The binder, a nanobody, covered a patch on a bacterial PIN domain protein made of helical surfaces and an exposed loop. The loop was mostly polar, while the helices mixed charged side chains with leucine and isoleucine. All structures and interface effects described here were predicted by computation, not measured.

Target sequence: MNKNKIEYLVETDILLDHLKNHSNSLSVLEKAMSSGICFTTVINSSELIYSVNSKNEKDILLSLLNALKVLGLHSRYSLYVDEYIGKVLSVRDAIICTVAKLNKLLILTDDTKKFENSGIKVLTSKDL

Starting nanobody: EVQLVESGGGLVQAGGSLRLSCVASGITKLSPAMAWYRQPPGNERDWVATILAKYTDYADSVKGRFTVSRDNAKNTLYLQMNSLEPEDTATYYCWDNSRKIWGQGTLVTVSS

In silico complex, binder last:
């Protein structure tokens, strides 16, 4: 019974960890990919692309984005961000919450404070 | 200290096959983000393939002919190269993205 696998909205910190991970254990993203379906958003991919410093880092990043389901932002999402006024600190985070809610995704991040009052279920590295 | 050493290069006729190895030392596990690059004579170093744990990705020019894989028990990254063409002639390098280190390179020459 695997048709209802966990669907993650993978935050930028988890993606960065995977790109920079050289520990002896599996990365958080590796564990998530084994247990479910990994999405991210055009915001997250843009943050990563904007931050690369070299051609070979960009090559690897593009491969990572091909491994994920990168969601666009529907124009309608702005109509929902007011639900997060007073619950998250930025419009960026409100849009992430909106994407997660409307696509029924769990946010995967170790930066739990950003979303602790959002009402969106958050999973961390410790949950996997 | 972590070092990457490629091997398995050589001279091969067009249509032939080679398997390259990249052995990592000084670590207990390969980084999840590893890649192969190649540098044709007189040219820049070009991306060939990426392995991100279980996910693999390939340059269009090698897709279907090359396969990247890893053996974590041996700390070894592999590149299986089939249906080789003269345009595949290059020095092949492995890249550890997390540590930002290159291997020394292994030369592959494909004769027509």
């Amino acid at each position: 019974m695997n048709k209802n696998k966990i669907e993650y909205l993978v935050e930028t910190d988890i993606l960065l960890d995977h790109l920079k991970n050289h520990s002896n254990s599996l990365s958080v993203l590796e564990k998530a990919m084994s247990s479910g379906i990994c999405f991210t958003t055009v915001i997250n991919s843009s943050e990563l692309i904007y931050s690369v410093n070299s051609k070979n880092e960009k090559d690897i990043l593009l491969s990572l984005l091909n491994a994920l389901k990168v969601l666009g932002l529907h124009s309608r999402y702005s109509l929902y961000v007011d639900e997060y006024i007073g619950k998250v600190l930025s419009v960026r985070d409100a849009i992430i919450c909106t994407v997660a809610k409307l696509n029924k995704l769990l946010i995967l991040t170790d930066d739990t404070k950003k979303f602790e009052n959002s009402g969106i279920k958050v999973l961390t590295s410790k949950d996997l | 200290e972590v070092q990457l050493v490629e091997s398995g290069g050589g001279l091969v006729q067009a249509g032939g096959s080679l398997r390259l190895s990249c052995v990592a030392s000084g670590i207990t596990k390969l980084s999840p983000a590893m890649a192969w690059y190649r540098q044709p004579p007189g040219n820049e170093r070009d991306w060939v393939a990426t392995i991100l744990a279980k996910y693999t990705d390939y340059a269009d020019s090698v897709k279907g002919r090359f396969t990247v894989s890893r053996d974590n028990a041996k700390n070894t990254l592999y590149l299986q190269m089939n249906s080789l063409e003269p345009e595949d002639t290059a020095t092949y390098y492995c890249w550890d993205n997390s540590r930002k280190i290159w291997g020394q390179g292994t030369l592959v020459t494909v004769s027509s």

Numbering is sequential along each chain, with no antibody scheme applied. Every mutation was in the binder, and each mutant was compared with the current lead, initially the starting nanobody.

## Mutant 1: position 30

Changing Leu30 to Ile in CDR1 gave a predicted gain. Neither side chain kept a steady contact with the target, so the contacts did not explain it, although an effect on loop shape was possible. This mutant became the current lead.

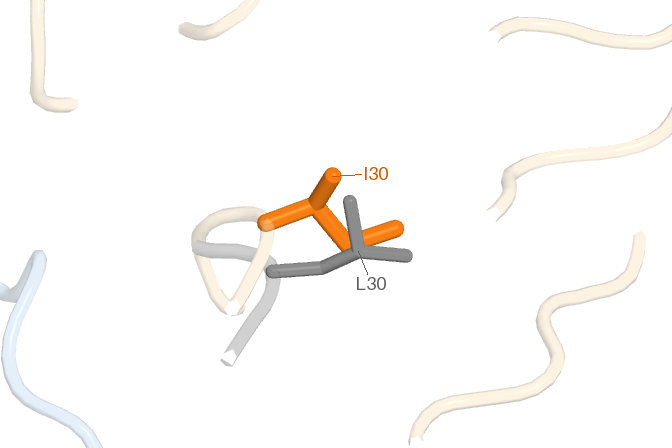
Leu30 to Ile, with no target residue near enough to draw; close-ups show the old side chain in gray, the new one in orange and target residues in blue. The close-ups each come from a single predicted structure, whose polar contacts are dashed; the text goes by what most predictions agree on, which may be fewer bonds.

## Mutant 2: position 34

With Met34 to Asp in CDR1, predicted binding was sharply reduced, and the mutation was dropped. The methionine had only grazed the target's Ile60, yet the mutant could not be placed reliably. This position usually points into a nanobody's core, so a charge there may have disturbed the loop's support.

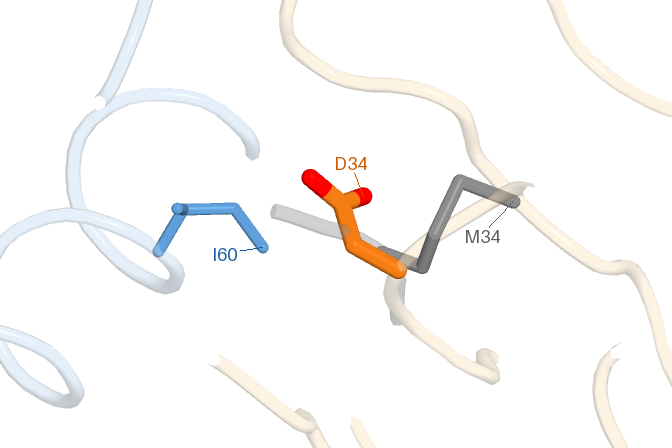
Met34 to Asp near target Ile60, overlaid on the earlier design's pose.

## Mutant 3: positions 28, 52 and 98

Thr28 to Ala in CDR1, Leu52 to Val in CDR2 and Ser98 to Asn in CDR3 together caused a large predicted loss. In the current lead, Thr28 had no steady contact, while Leu52 rested against the target's Ser63 and Leu64. Ser98 hydrogen-bonded to the backbone of target Leu19 and Asn21 and touched Lys20 and His22. The mutant had no dependable binding geometry, and no single mutation could be blamed. None was kept.

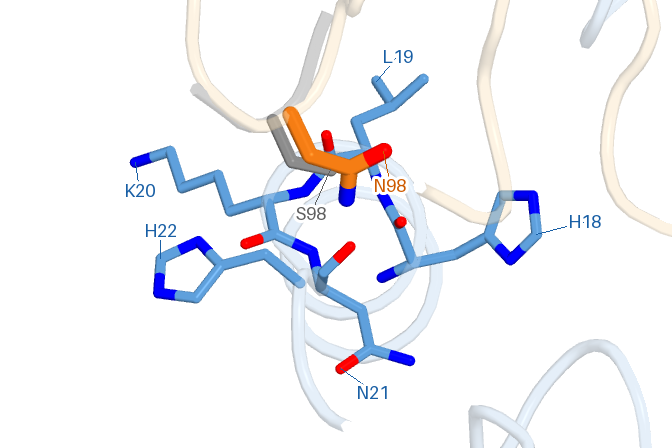
Ser98 to Asn beside target residues His18 through His22, overlaid on the earlier design's pose.

## Mutant 4: position 98

The modelled interaction got much weaker with Ser98 to Asp alone, and the serine stayed. Its hydrogen bonds to the backbone of target Leu19 and Asn21 suggested a close fit, which a larger, charged group might not have matched. The mutant's placement was too uncertain to confirm that.

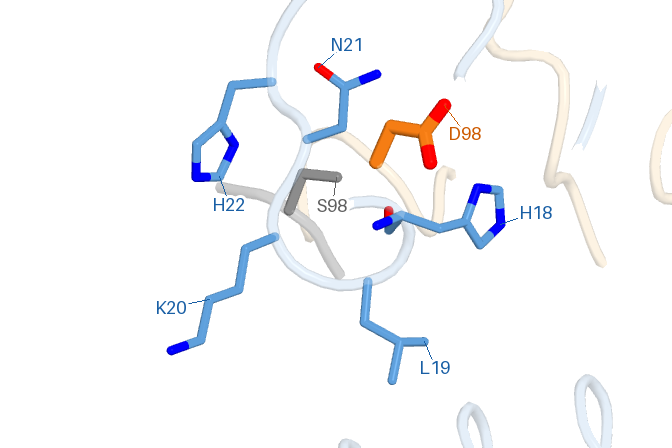
Ser98 to Asp beside target residues His18 through His22.

## Mutant 5: position 29

Lys29 to Leu in CDR1 produced a steep predicted loss and was discarded. The lysine had lain against the target's Asn24, and no reliable complex emerged with leucine. A branched, wholly hydrophobic side chain may have been a poor neighbor for this exposed polar loop.

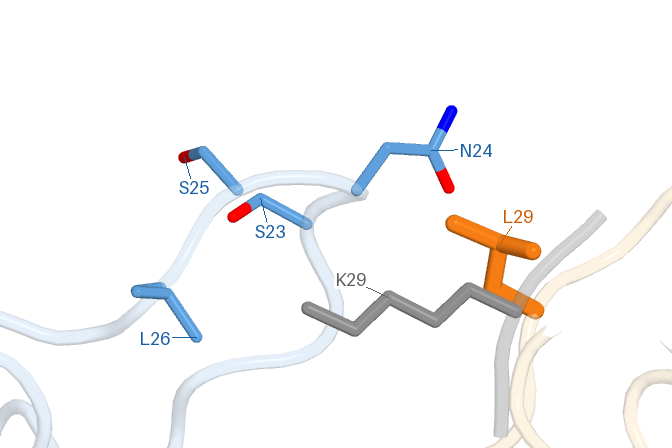
Lys29 to Leu near target Ser23, Asn24, Ser25 and Leu26, overlaid on the earlier design's pose.

## Mutant 6: position 31

For Ser31 to Leu, also in CDR1, predicted binding was greatly reduced. The serine had only brushed the target's Asn21 and His22, and the mutant's position on the target was unresolved. Leucine may have been too bulky or too nonpolar for that spot, so serine was retained.

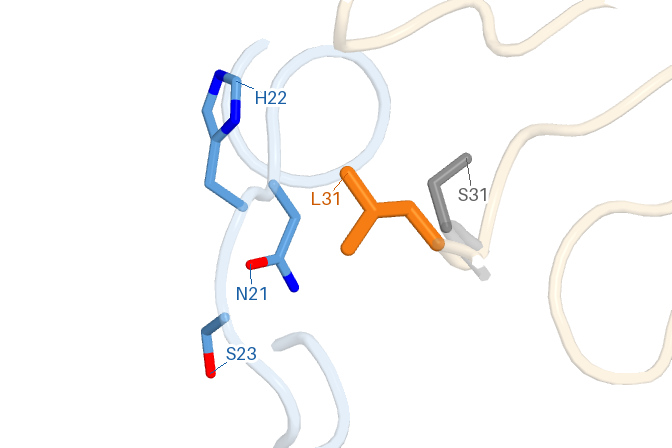
Ser31 to Leu near target Asn21, His22 and Ser23.

## Mutant 7: position 32

Replacing Pro32 with Lys in CDR1 made the modelled interaction stronger. Proline had touched the target's His18, Asn21 and Glu30. Lysine kept those contacts, reached Ser27, hydrogen-bonded to the backbone of Ser23 and Ser25, and formed a salt bridge with Glu30. Its own backbone also bonded to that of Asn21; unlike proline, lysine has a backbone NH to donate.

Meanwhile, binder Ser98 lost its backbone bonds to target Leu19 and Asn21 and traded its packing against His22 for a hydrogen bond. The new polar network apparently outweighed those losses, and this mutant became the current lead.

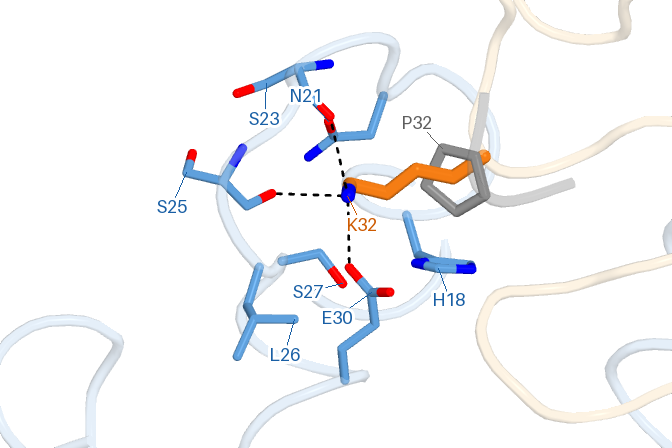
Pro32 to Lys among target His18, Asn21, Ser23, Ser25, Ser27 and Glu30.

## Mutant 8: position 57

A large predicted loss followed Asp57 to Ile in CDR2. The aspartate had hydrogen-bonded to the target's Ser63 and Asn66, which an isoleucine side chain cannot do. Losing those bonds plausibly explained why the mutant found no well-defined placement, and it was dropped.

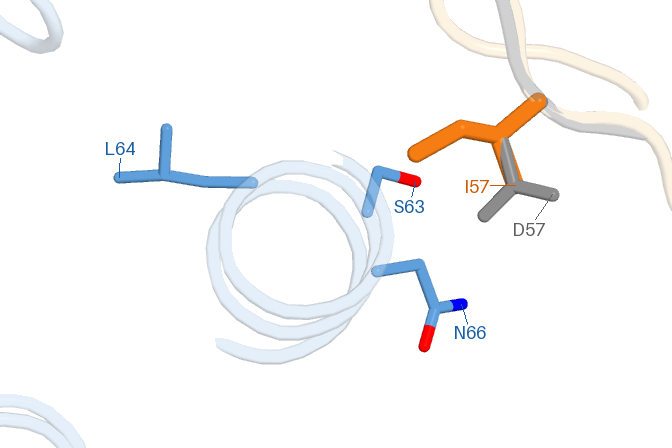
Asp57 to Ile near target Ser63, Leu64 and Asn66, overlaid on the earlier design's pose.

## Mutant 9: position 50

Thr50 to Trp in CDR2 left the modelled interaction far weaker and was not kept. Threonine had fitted against the target's Ile60 and Ser63, with a hydrogen bond to the latter. The mutant gave no trustworthy complex, probably because the indole ring needed more room than the helix face allowed.

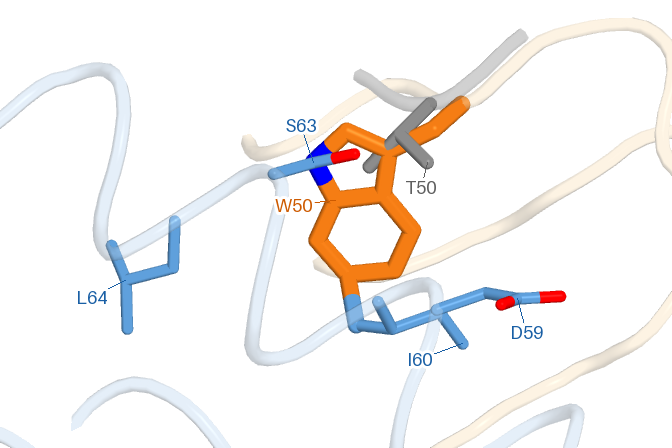
Thr50 to Trp near target Asp59, Ile60, Ser63 and Leu64.

## Mutant 10: position 50

With Thr50 to Arg, predicted binding was again heavily reduced. Arginine can donate hydrogen bonds, and the target's Asp59 was nearby, but no convincing arrangement replaced threonine's contacts with Ile60 and Ser63. Similar results from an aromatic and a charged residue pointed to size as the shared problem. Threonine stayed.

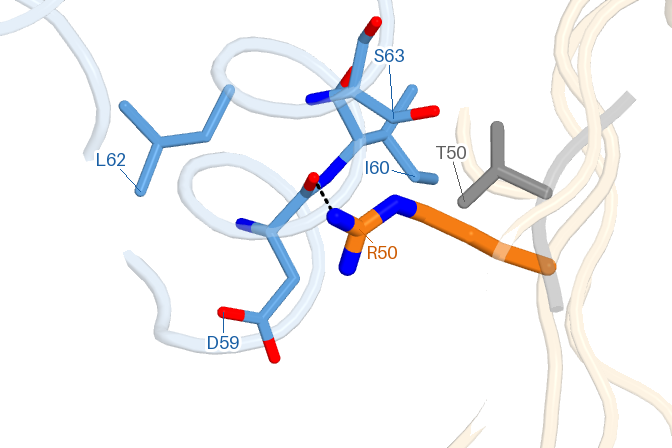
Thr50 to Arg near target Asp59, Ile60, Leu62 and Ser63.

## Mutant 11: position 97

Predicted binding was improved by Asn97 to Phe in CDR3. Asparagine had hydrogen-bonded to the backbone of target Leu19 and touched Ile60. Phenylalanine gave up that bond but nestled among Leu19, Glu57, Ile60 and Leu61. Covering this largely hydrophobic patch seemed to be worth more than the polar contact, and the mutant became the current lead.

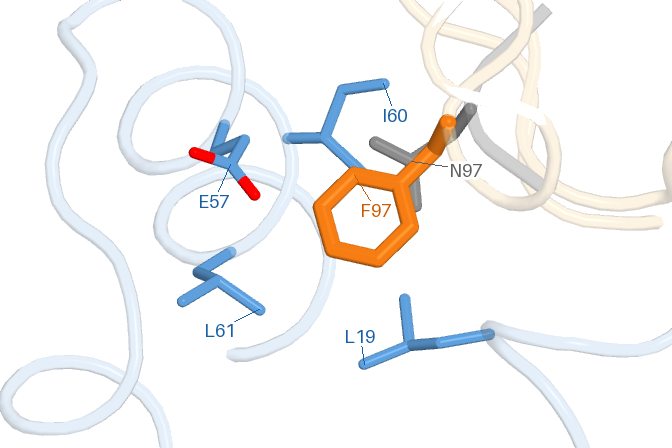
Asn97 to Phe among target Leu19, Glu57, Ile60 and Leu61.

## Mutant 12: position 98

Ser98 to Asp, now alongside Lys32 and Phe97, gave a predicted loss. In this lead, the serine lay against the target's Lys20 and hydrogen-bonded to its backbone. Aspartate still touched Lys20 but bonded to His22 instead, as did binder Ser31. As with the earlier aspartate mutant, a hydroxyl appeared to suit the target's backbone better than a carboxylate did, and serine remained.

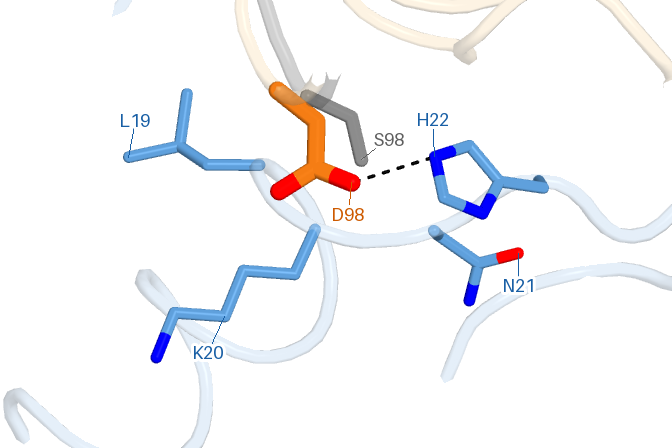
Ser98 to Asp beside target Leu19, Lys20, Asn21 and His22.

## Mutant 13: positions 53, 54 and 55

Ala53 to Gly, Lys54 to Val and Tyr55 to Leu, all in CDR2, together strengthened the modelled interaction. Alanine had rested on the target's Glu30, whereas glycine only skimmed His18 and Glu30. Lys54 had been in marginal contact with target Ser34, while valine sat against Glu30 and hydrogen-bonded to it through its own backbone. Position 55 kept its contact with target Ala67 and exchanged Asn66 for Met33, a natural partner for leucine.

Elsewhere, the backbone of binder Leu52 gained a bond to target His18, binder Ser31 gained one to His22, and binder Ser98 lost its bond to the Lys20 backbone. The loop may have settled into a better fit, but no individual mutation could be credited. All three were carried into the current lead.

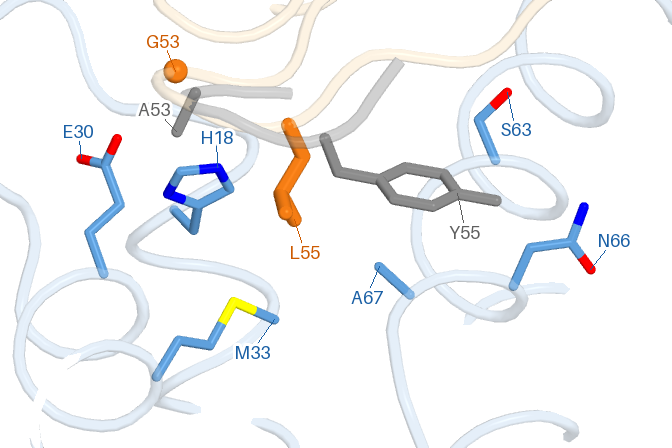
Tyr55 to Leu and Ala53 to Gly near target His18, Glu30, Met33, Asn66 and Ala67.

## Mutant 14: positions 32, 53 and 97

Combining Lys32 to Pro, Gly53 to Ala and Phe97 to Tyr brought a severe predicted loss, and the set was rejected. It removed the lysine that tied together the target's loop and Glu30, restored a methyl group near His18 and Glu30, and added a hydroxyl at the Leu19, Ile60 and Leu61 patch. The complex could not be modelled reliably, and each mutation's share was unclear.

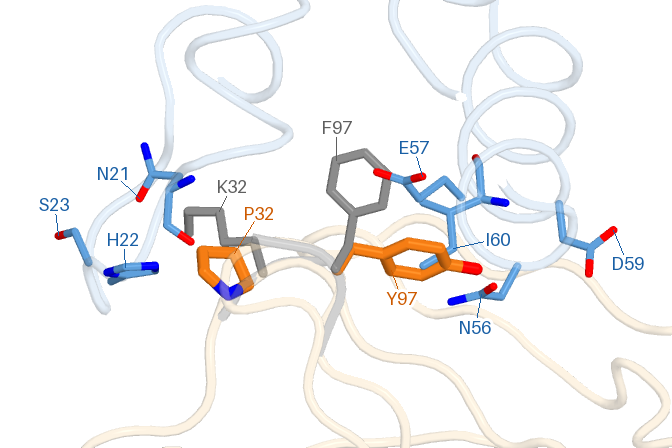
Lys32 to Pro and Phe97 to Tyr with target Asn21, His22, Glu57 and Ile60, overlaid on the earlier design's pose.

## Mutant 15: position 32

On its own, Lys32 to Pro reduced predicted binding. Proline touched only the target's Asn21 and His22, without lysine's hydrogen bonds or its salt bridge to Glu30. Binder Lys29 gained a bond to target Asn24, but binder Asn72 and Ser98 lost contact with Asn24 and Lys20, respectively. The result supported keeping Lys32. Because the loss was milder than in the preceding mutant, at least one of the other mutations there had probably contributed.

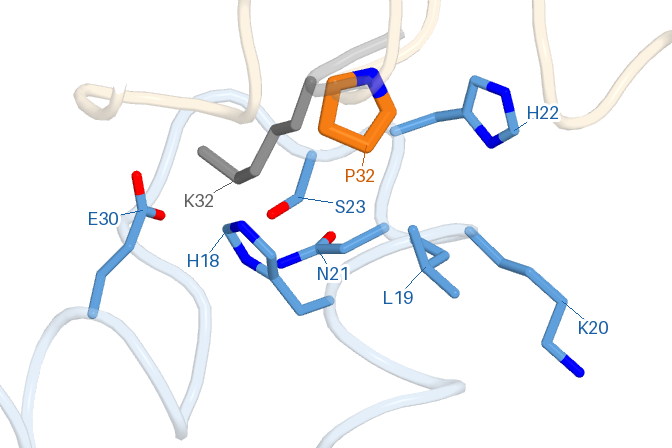
Lys32 to Pro near target His18, Asn21, His22, Ser23 and Glu30.

## Mutant 16: position 29

Lys29 to Asn left predicted binding essentially unchanged. Asparagine kept the contact with target Asn24 and added hydrogen bonds to it and to the His22 backbone. Exposed bonds like these compete with water and may have added little. Taken with the leucine mutant, this suggested that polarity mattered here more than charge. The lead kept its lysine.

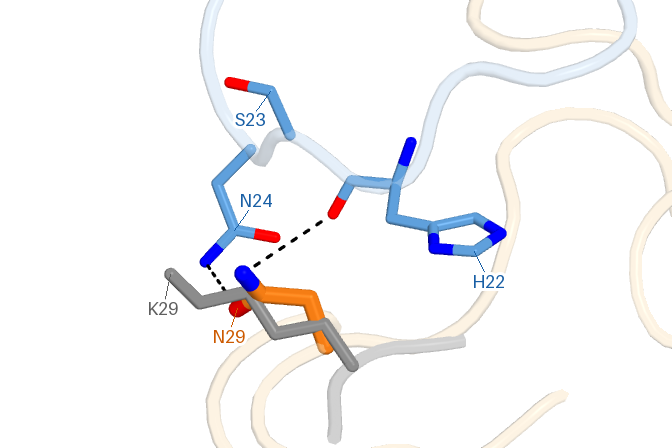
Lys29 to Asn beside target His22, Ser23 and Asn24.

## Mutant 17: positions 31, 33 and 97

The modelled interaction got much weaker with Ser31 to Leu, Ala33 to Ser and Phe97 to Tyr together. Leu31 lost serine's hydrogen bond to target His22 and made no steady contact. Ser33, in CDR1, bonded to the backbone of target Leu19, a residue alanine had simply leaned against. Tyr97 still touched Leu19, Glu57 and Ile60, but no longer Leu61.

Binder Lys32 also lost contact with target His18 and Ser27, and its backbone-to-backbone bond with Asn21 gave way to a different hydrogen bond. Binder Leu52 picked up Leu19 and Ile60. Leu31 was a suspect, having fared badly alone in an earlier lead, but the effects could not be separated here. None of the mutations was kept.

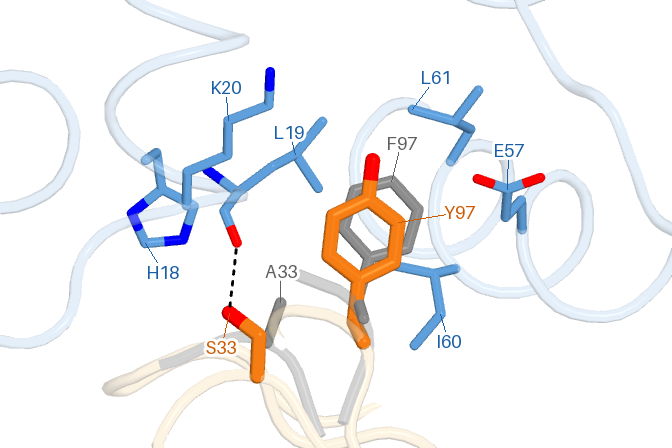
Phe97 to Tyr and Ala33 to Ser near target Leu19, Glu57, Ile60 and Leu61.

## Mutant 18: position 55

Leu55 to Phe in CDR2 made no appreciable difference to predicted binding. Both side chains lay against the target's Met33 and Ala67, so the larger ring apparently found nothing more to cover. Leucine stayed.

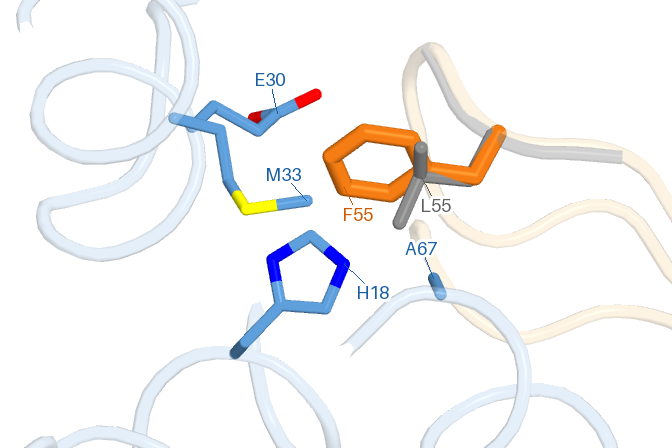
Leu55 to Phe beside target Met33 and Ala67.

## What the predictions favor

Mutant 13 was the best design overall, with far stronger predicted binding than the starting nanobody and a confidently modelled interface. It carried Leu30 to Ile, Pro32 to Lys, Ala53 to Gly, Lys54 to Val, Tyr55 to Leu and Asn97 to Phe.

Final nanobody: EVQLVESGGGLVQAGGSLRLSCVASGITKISKAMAWYRQPPGNERDWVATILGVLTDYADSVKGRFTVSRDNAKNTLYLQMNSLEPEDTATYYCWDFSRKIWGQGTLVTVSS

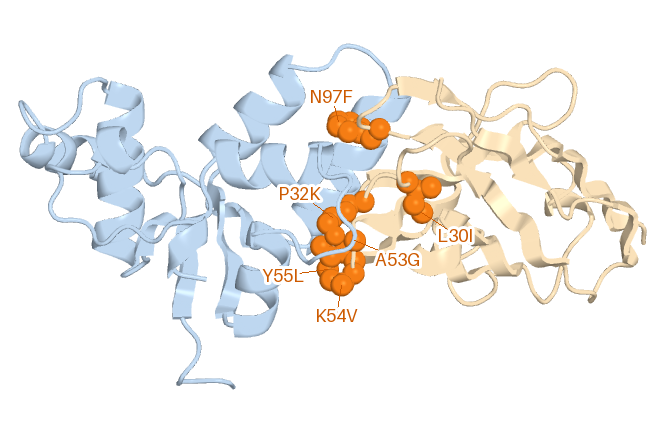
The whole final complex, with the target in pale blue, the binder in pale orange and side chains that differ from the start as orange spheres.

Along the target's polar loop, the predictions favored lysine at binder position 32, linking the loop backbone to Glu30. They also favored a polar residue at binder position 29 and serines at 31 and 98.

On the helices, they favored Phe97 over the target's Leu19, Ile60 and Leu61, with compact Thr50 and polar Asp57 bonding to target Ser63. Binder Gly53, Val54 and Leu55 were favored as a set, with leucine or phenylalanine at 55 equally suited to target Met33 and Ala67. Binder Tyr37, Trp47, Trp95 and Trp102 covered the target's Asn56, Asp59 and Ile60, while binder Lys100 paired with Glu57, though none of these was tested by mutation.

The binder changes to avoid, according to the predictions, were large side chains at 50, leucine at 29 or 31, isoleucine at 57, proline at 32, and aspartate at 34 or 98. Tyrosine at 97 remained doubtful, having appeared only in combinations that fared poorly. Overall, the modelled interface preferred hydrogen-bonding partners along the loop and at Ser63, with hydrophobic bulk where the helices offered room for it.